# Shaping a minibinder against a fungal A/B barrel protein

Our target, a stress-response A/B barrel domain-containing protein from Piloderma croceum: MSQPVNHIVWFKYKDGVDEPTRQSIFDAFLKLKEACILKEAFEGLPVTNLPYIWDIRAGHQSSKEPIAADIDDVFIVIFPTEQHRDYYVQVDDAHANFVKEYMVGKVDALVADFENADAPPSQESRKCGG

Our starting design, a minibinder of 91 residues: GKNYISEDILEALEQAIEELIEIVKEEDDPEAEKTIDYLKRLLRAVKAKDRKEIKKLLREIPKSVFVYIRDLRGDYPAAYDFYQLMLAILQ

Predicted structure:
Amino acid sequence: MSQPVNHIVWFKYKDGVDEPTRQSIFDAFLKLKEACILKEAFEGLPVTNLPYIWDIRAGHQSSKEPIAADIDDVFIVIFPTEQHRDYYVQVDDAHANFVKEYMVGKVDALVADFENADAPPSQESRKCGG
Amino acid sequence: GKNYISEDILEALEQAIEELIEIVKEEDDPEAEKTIDYLKRLLRAVKAKDRKEIKKLLREIPKSVFVYIRDLRGDYPAAYDFYQLMLAILQ
Repeated sequence: MSQPVNHIVWFKYKDGVDEPTRQSIFDAFLKLKEACILKEAFEGLPVTNLPYIWDIRAGHQSSKEPIAADIDDVFIVIFPTEQHRDYYVQVDDAHANFVKEYMVGKVDALVADFENADAPPSQESRKCGG
Repeated sequence: GKNYISEDILEALEQAIEELIEIVKEEDDPEAEKTIDYLKRLLRAVKAKDRKEIKKLLREIPKSVFVYIRDLRGDYPAAYDFYQLMLAILQ
């Protein structure tokens, strides 16, 4: 089975974007957890018509450290597989609409994706490598 | 067919369902009861190795049951395993 993907998004709001607008963008991002569904065939993913985002964790930048990034909000979107992350980016119309309605002209974003770097279990418990 | 359910997948699915039932039965709400009823029905099909019934039940999982399992309190590996096995079977 494929590994989960952590999709991290950092938002810096453009000048002139007021607090009510920032809050509406934040809330709309969180709603993607339910709005993003598998409704198109894509790269071996079944058409379930169910939400596929495992979790969205989000918050406002609160680091006091001198090296804290100059960003306003952070979102961590957890996908079950890289195929789900690719579906989200390339196919999902709820996500595409969010970008168009809430991000264009309002937000500068940075993105990093990664799979957890965990040590494997002991050799006796692993299925690969024999 | 192309979505043949191997014996290893059946065993993993059985284990994930049994763990989920134990987790969910500690919850005292109507959604927990609905989720347990679904999981028990699926478990019977898995123990019977009824691959057709397993696929049918997974395709027909109620949205509320699916969301309940996804959102179980804490990081329960069984909930994640269940979803991954569902994908593998329905793929």

Let's begin at the site. The target offers an exposed tryptophan, W54, on a strand, with loop residues P4, P46, L50, P51 and P80 nearby, and K33, E34 and H84 on helices. The binder meets this surface with helices 4 and 5. Everything we say about structures and binding comes from computation, with nothing measured. Each variant is built on the running best and compared with it.

## 1. I61K

I61K ranks worse than the starting design. The binder's I61 sits in a loop and just grazes target L50. With lysine there, the prediction no longer settles on a pose. A charge may be unwelcome beside that leucine, and we keep isoleucine.

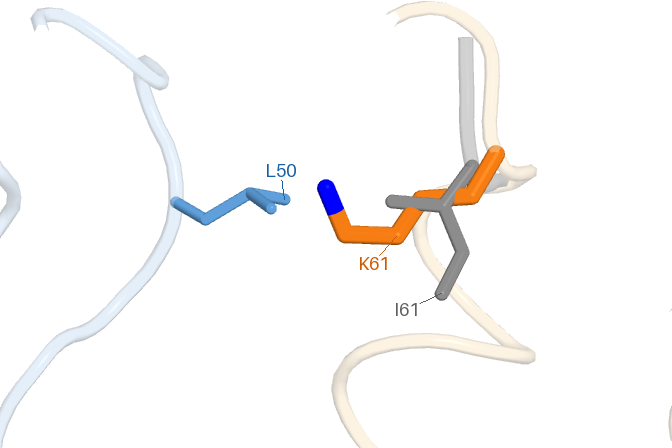
I61K beside target L50, with the variant laid onto the earlier pose, the old side chain gray, the new one orange and the target blue. In every panel, a dashed line is a polar contact in that particular model; the text goes by what most predictions agree on, which may be fewer bonds.

## 2. I23E

I23E comes out far ahead in the prediction. Position 23 is in binder helix 1, and neither isoleucine nor glutamate keeps up any contact with the target, so the interface doesn't explain the gain. The effect may act through the binder's own fold. This becomes the running best.

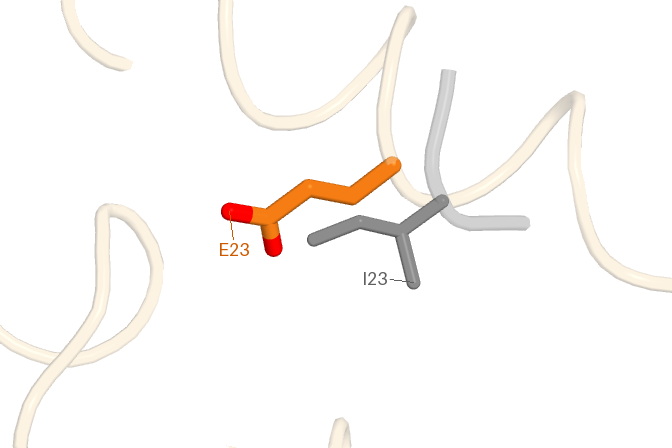
I23E, with no target residue near enough to be drawn.

## 3. R70D

R70D is predicted to be strongly deleterious. From helix 4, the arginine forms a salt bridge with target E34 and lies against target K33 and W54, despite sharing the lysine's charge. With aspartate, no reliable pose emerges. A short acidic side chain probably cannot cover that surface, and it would repel E34. Arginine stays.

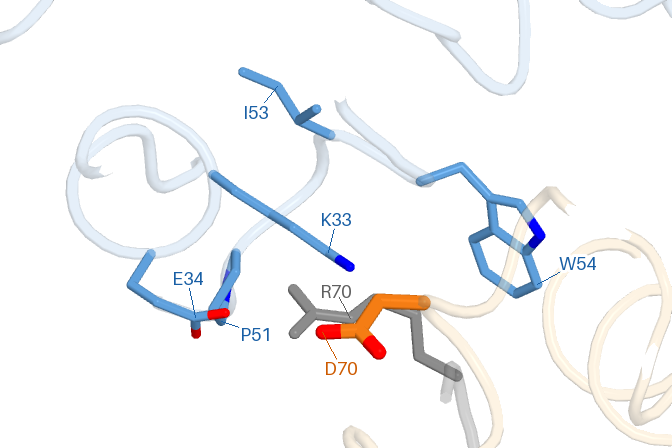
R70D laid onto the earlier pose, with target K33, E34, P51, I53 and W54.

## 4. F66W

F66W is predicted to strengthen binding. The phenylalanine, also in helix 4, rests on target L50. Tryptophan keeps that contact, reaches target W54 and makes a hydrogen bond to the backbone of target P51. Its larger ring and indole NH plausibly suit a nonpolar patch with an available carbonyl. We carry it forward.

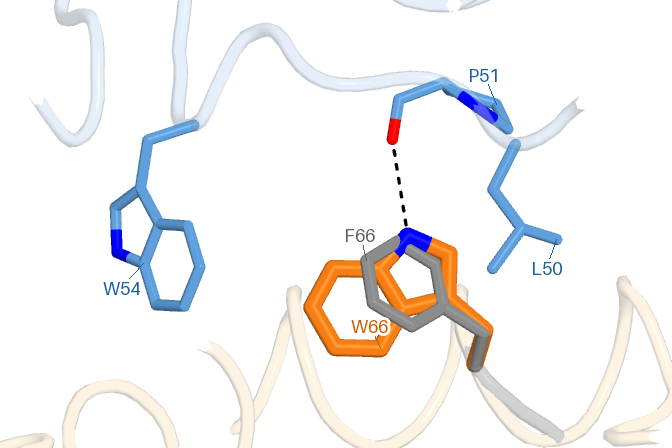
F66W with target L50, P51 and W54.

## 5. Y80F

The predicted effect of Y80F is negative. In helix 5, the tyrosine nestles against target P4, W54 and P80, and hydrogen bonds to the backbone at target S2 and P80. Phenylalanine preserves the packing but loses those bonds, and binder Y83 also stops packing against target H84. The hydroxyl appears to matter, so tyrosine stays.

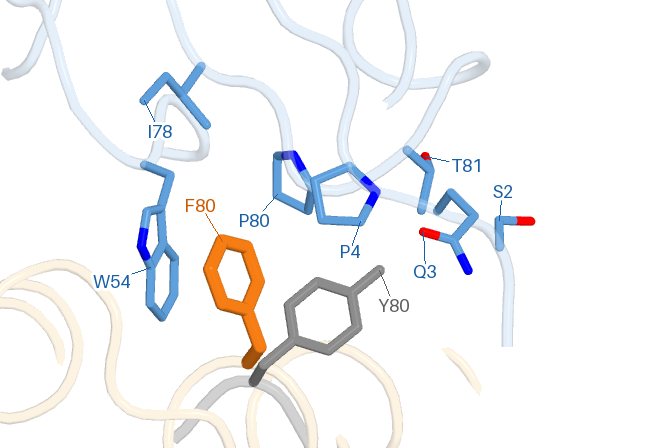
Y80F among target S2, Q3, P4, W54, I78, P80 and T81.

## 6. Q91N

Q91N is predicted to be neutral. At the binder's C-terminus, either amide only brushes target G44 and P46, which may be why shortening it matters so little. Binder I61 gains contact with target L50, without a clear benefit. The running best is unchanged.

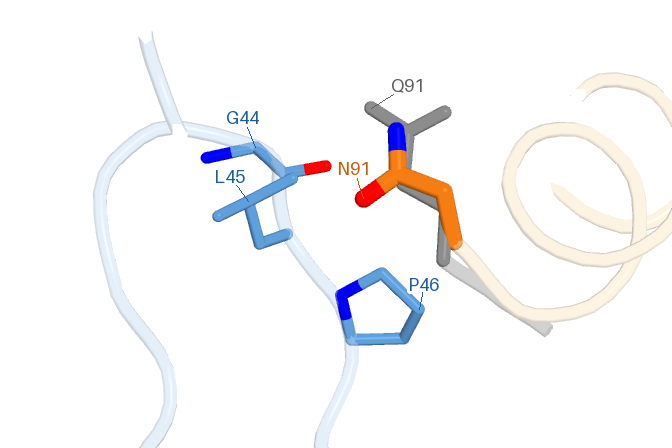
Q91N beside target G44, L45 and P46.

## 7. A79T

A79T ranks better. Both side chains touch target W54 from helix 5, and the somewhat larger threonine may fit the ring more snugly. Elsewhere, binder I61 settles against target L50 and binder Q91 gains a hydrogen bond to the backbone of target G44, so the benefit may be partly indirect. Threonine joins the running best.

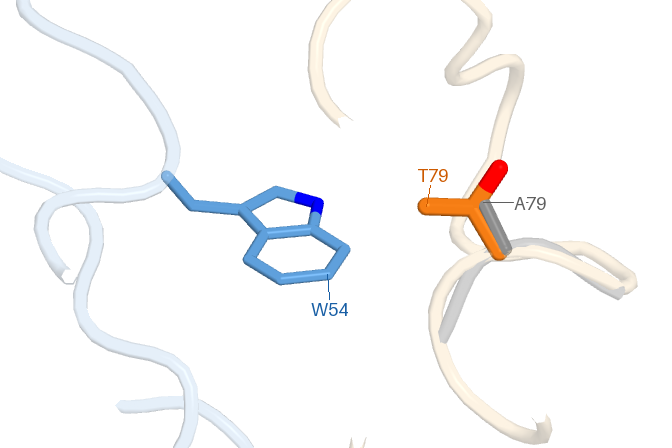
A79T against target W54.

## 8. R59W/T79F/Y83V

R59W/T79F/Y83V comes out far behind, and its pose is uncertain. Binder R59, in helix 3, has no lasting target contact. But in helix 5, T79 touches target W54, while Y83 lies across target W54, P80 and H84 and hydrogen bonds to that histidine. Phenylalanine might crowd W54, and valine offers neither a ring nor a hydroxyl. We cannot separate these effects, and none of the substitutions is kept.

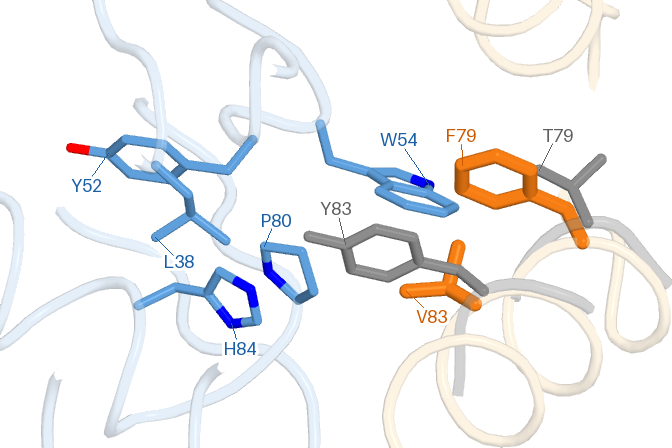
Y83V and T79F laid onto the earlier pose, with target L38, Y52, W54, P80 and H84.

## 9. L87V

L87V is predicted to weaken binding. Leucine and valine both meet target P46 from helix 5, so the contacts alone don't explain the loss. Valine is shorter and less comfortable in a helix, and either property could contribute. We stay with leucine.

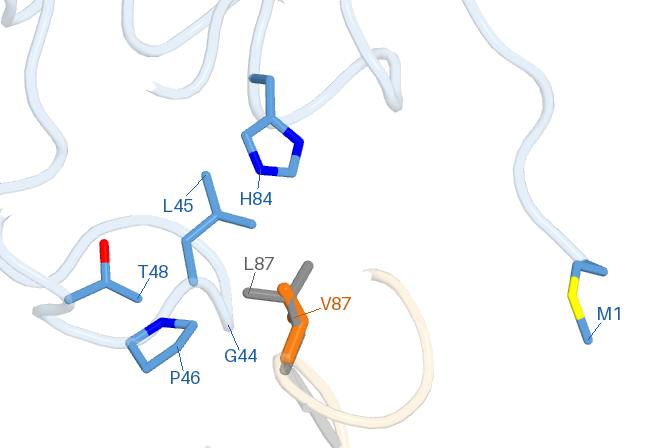
L87V with target M1, G44, L45, P46, T48 and H84.

## 10. K63Q/Y76F/M86F

K63Q/Y76F/M86F ranks far worse. In helix 4, glutamine keeps the lysine's contact with target P51 and adds target L50. In the loop at position 76, phenylalanine loses the tyrosine's contact with target P4. In helix 5, position 86 moves from target L50 to T48.

The changes spread: binder I61 leaves target L50, binder W66 leaves target W54, and binder Y80 loses its hydrogen bond to target P80. This suggests a shifted interface, though we cannot blame any one substitution. We drop all three.

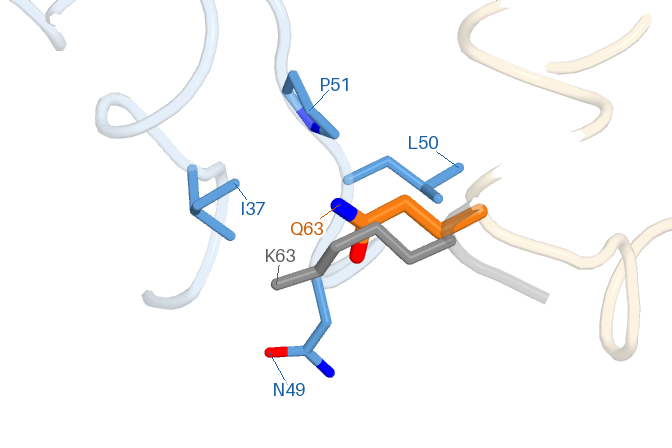
K63Q near target I37, N49, L50 and P51.

## 11. E14Q/K63T/Q84M

E14Q/K63T/Q84M is predicted to be beneficial. Position 14, in helix 1, stays clear of the target, and threonine at 63 retains the contact with target P51. In helix 5, Q84 only skims target S2, P80 and T81, whereas methionine rests against T81. That nonpolar contact could help, but no variant isolates it. The gain comes even though binder Y80 loses its hydrogen bond to target S2. All three go forward.

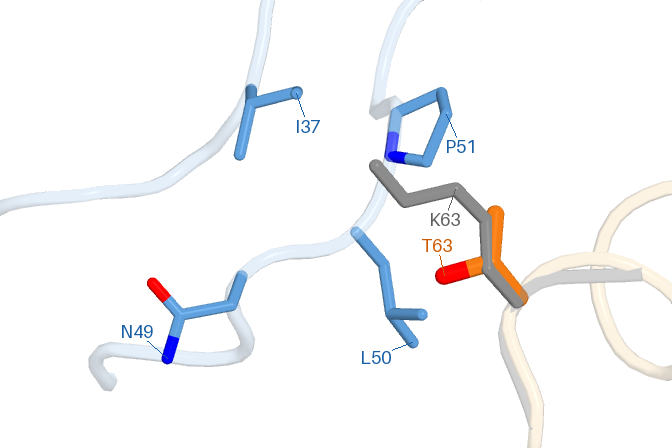
K63T near target I37, N49, L50 and P51.

## 12. Y80D

Y80D has a large negative effect in the prediction. The tyrosine fills the space among target P4, W54 and P80 and still hydrogen bonds to the P80 backbone. Aspartate manages only a faint touch on W54. Taken with Y80F, this suggests that both ring and hydroxyl contribute, and tyrosine remains.

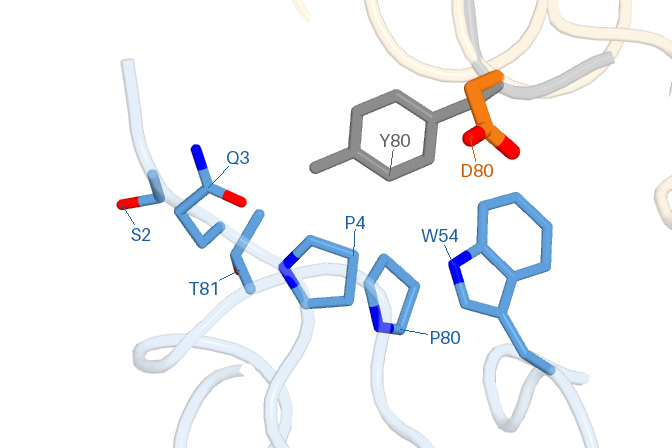
Y80D among target S2, Q3, P4, W54, P80 and T81.

## 13. Q91N

Q91N, now on the updated running best, again ranks about the same. Glutamine makes only glancing contact with target G44 and P46 here, and asparagine adds an equally light touch on target L45. The prediction seems indifferent between the two amides, and we keep glutamine.

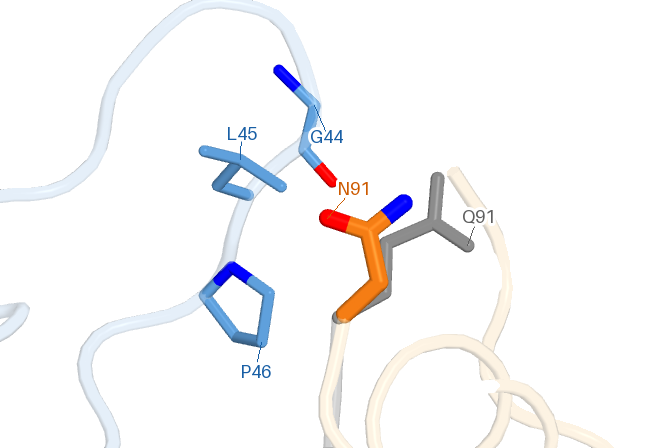
Q91N next to target G44, L45 and P46.

## 14. D75A

D75A comes out ahead in the prediction. Neither residue at this binder loop position holds a contact with the target. However, binder R70 gains a hydrogen bond to the backbone of target I53. Removing the charge may let the loop or the arginine settle differently, though that is an inference. This is the new running best.

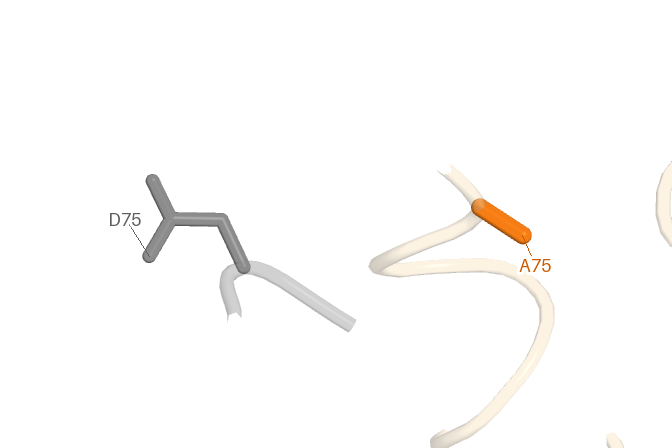
D75A, with the old binder laid onto the new pose and no target residue close enough to show.

## 15. D71T

D71T is predicted to weaken binding greatly. The aspartate in helix 4 forms a salt bridge with target K33, while threonine makes no persistent target contact. Binder R70 and R73 both lie near that lysine, so the acid may also offset their repulsion. We keep aspartate.

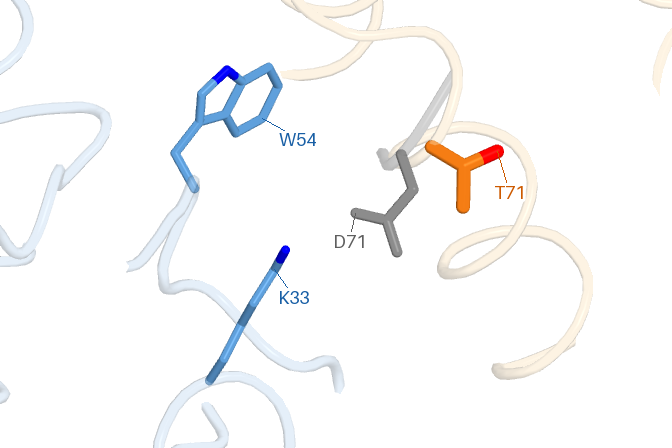
D71T with target K33 and W54.

## 16. L87Y/L90Y/Q91H

L87Y/L90Y/Q91H ranks far worse. In the running best, both leucines of helix 5 lean on target P46, and binder Q91 touches target G44 and hydrogen bonds to its backbone. The variant cannot be placed with confidence. Three aromatic rings may be too bulky for this loop, but their separate roles are unknown. None is retained.

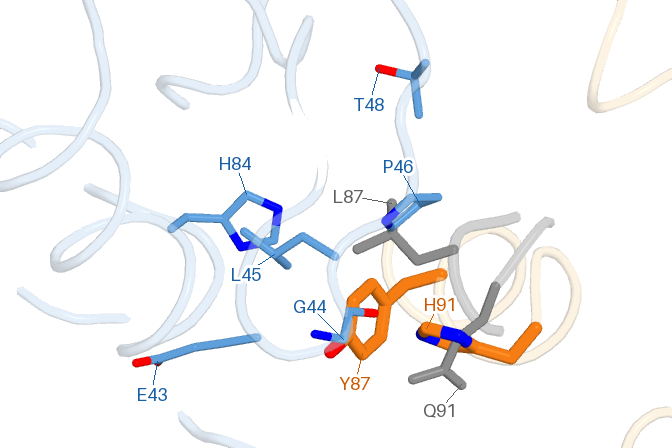
L87Y and Q91H with target E43, G44, L45, P46, T48 and H84.

## The final design and what the target wants

The overall best is variant 14: GKNYISEDILEALQQAIEELIEEVKEEDDPEAEKTIDYLKRLLRAVKAKDRKEIKKLLREIPTSVWVYIRDLRGAYPATYDFYMLMLAILQ

It carries E14Q/I23E/K63T/F66W/D75A/A79T/Q84M, ranks far better than the start, and has a confidently predicted interface.

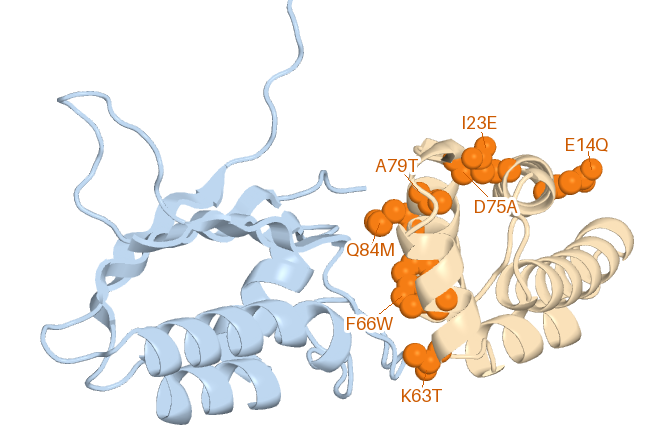
The whole final complex, with the target pale blue, the binder pale orange and side chains that differ from the start as orange spheres.

So what do the predictions favor? They favor surrounding target W54 with binder W66, R70, T79, Y80 and Y83. Tryptophan at 66 and tyrosine at 80 each combine a broad ring with a hydrogen bond to the target backbone, and threonine does better than alanine at 79. Y83 adds a hydrogen bond to target H84, though it is never changed alone.

Toward target K33 and E34, they favor complementary charges: arginine at binder position 70 and aspartate at 71, with binder R73 pairing with target D55. Around the edges, the preferred design uses aliphatic side chains, placing I61 and M86 on target L50, M84 on target T81, and L87 and L90 on target P46. Either amide serves at 91. Away from the interface, glutamate at 23 and alanine at 75 are favored for reasons that remain unclear.

The predictions argue against lysine at 61, reversing the charge at 70, removing it at 71, taking the hydroxyl or ring from 80, and shortening 87 to valine. They also discourage loading the binder's C-terminal end with several aromatic rings at once.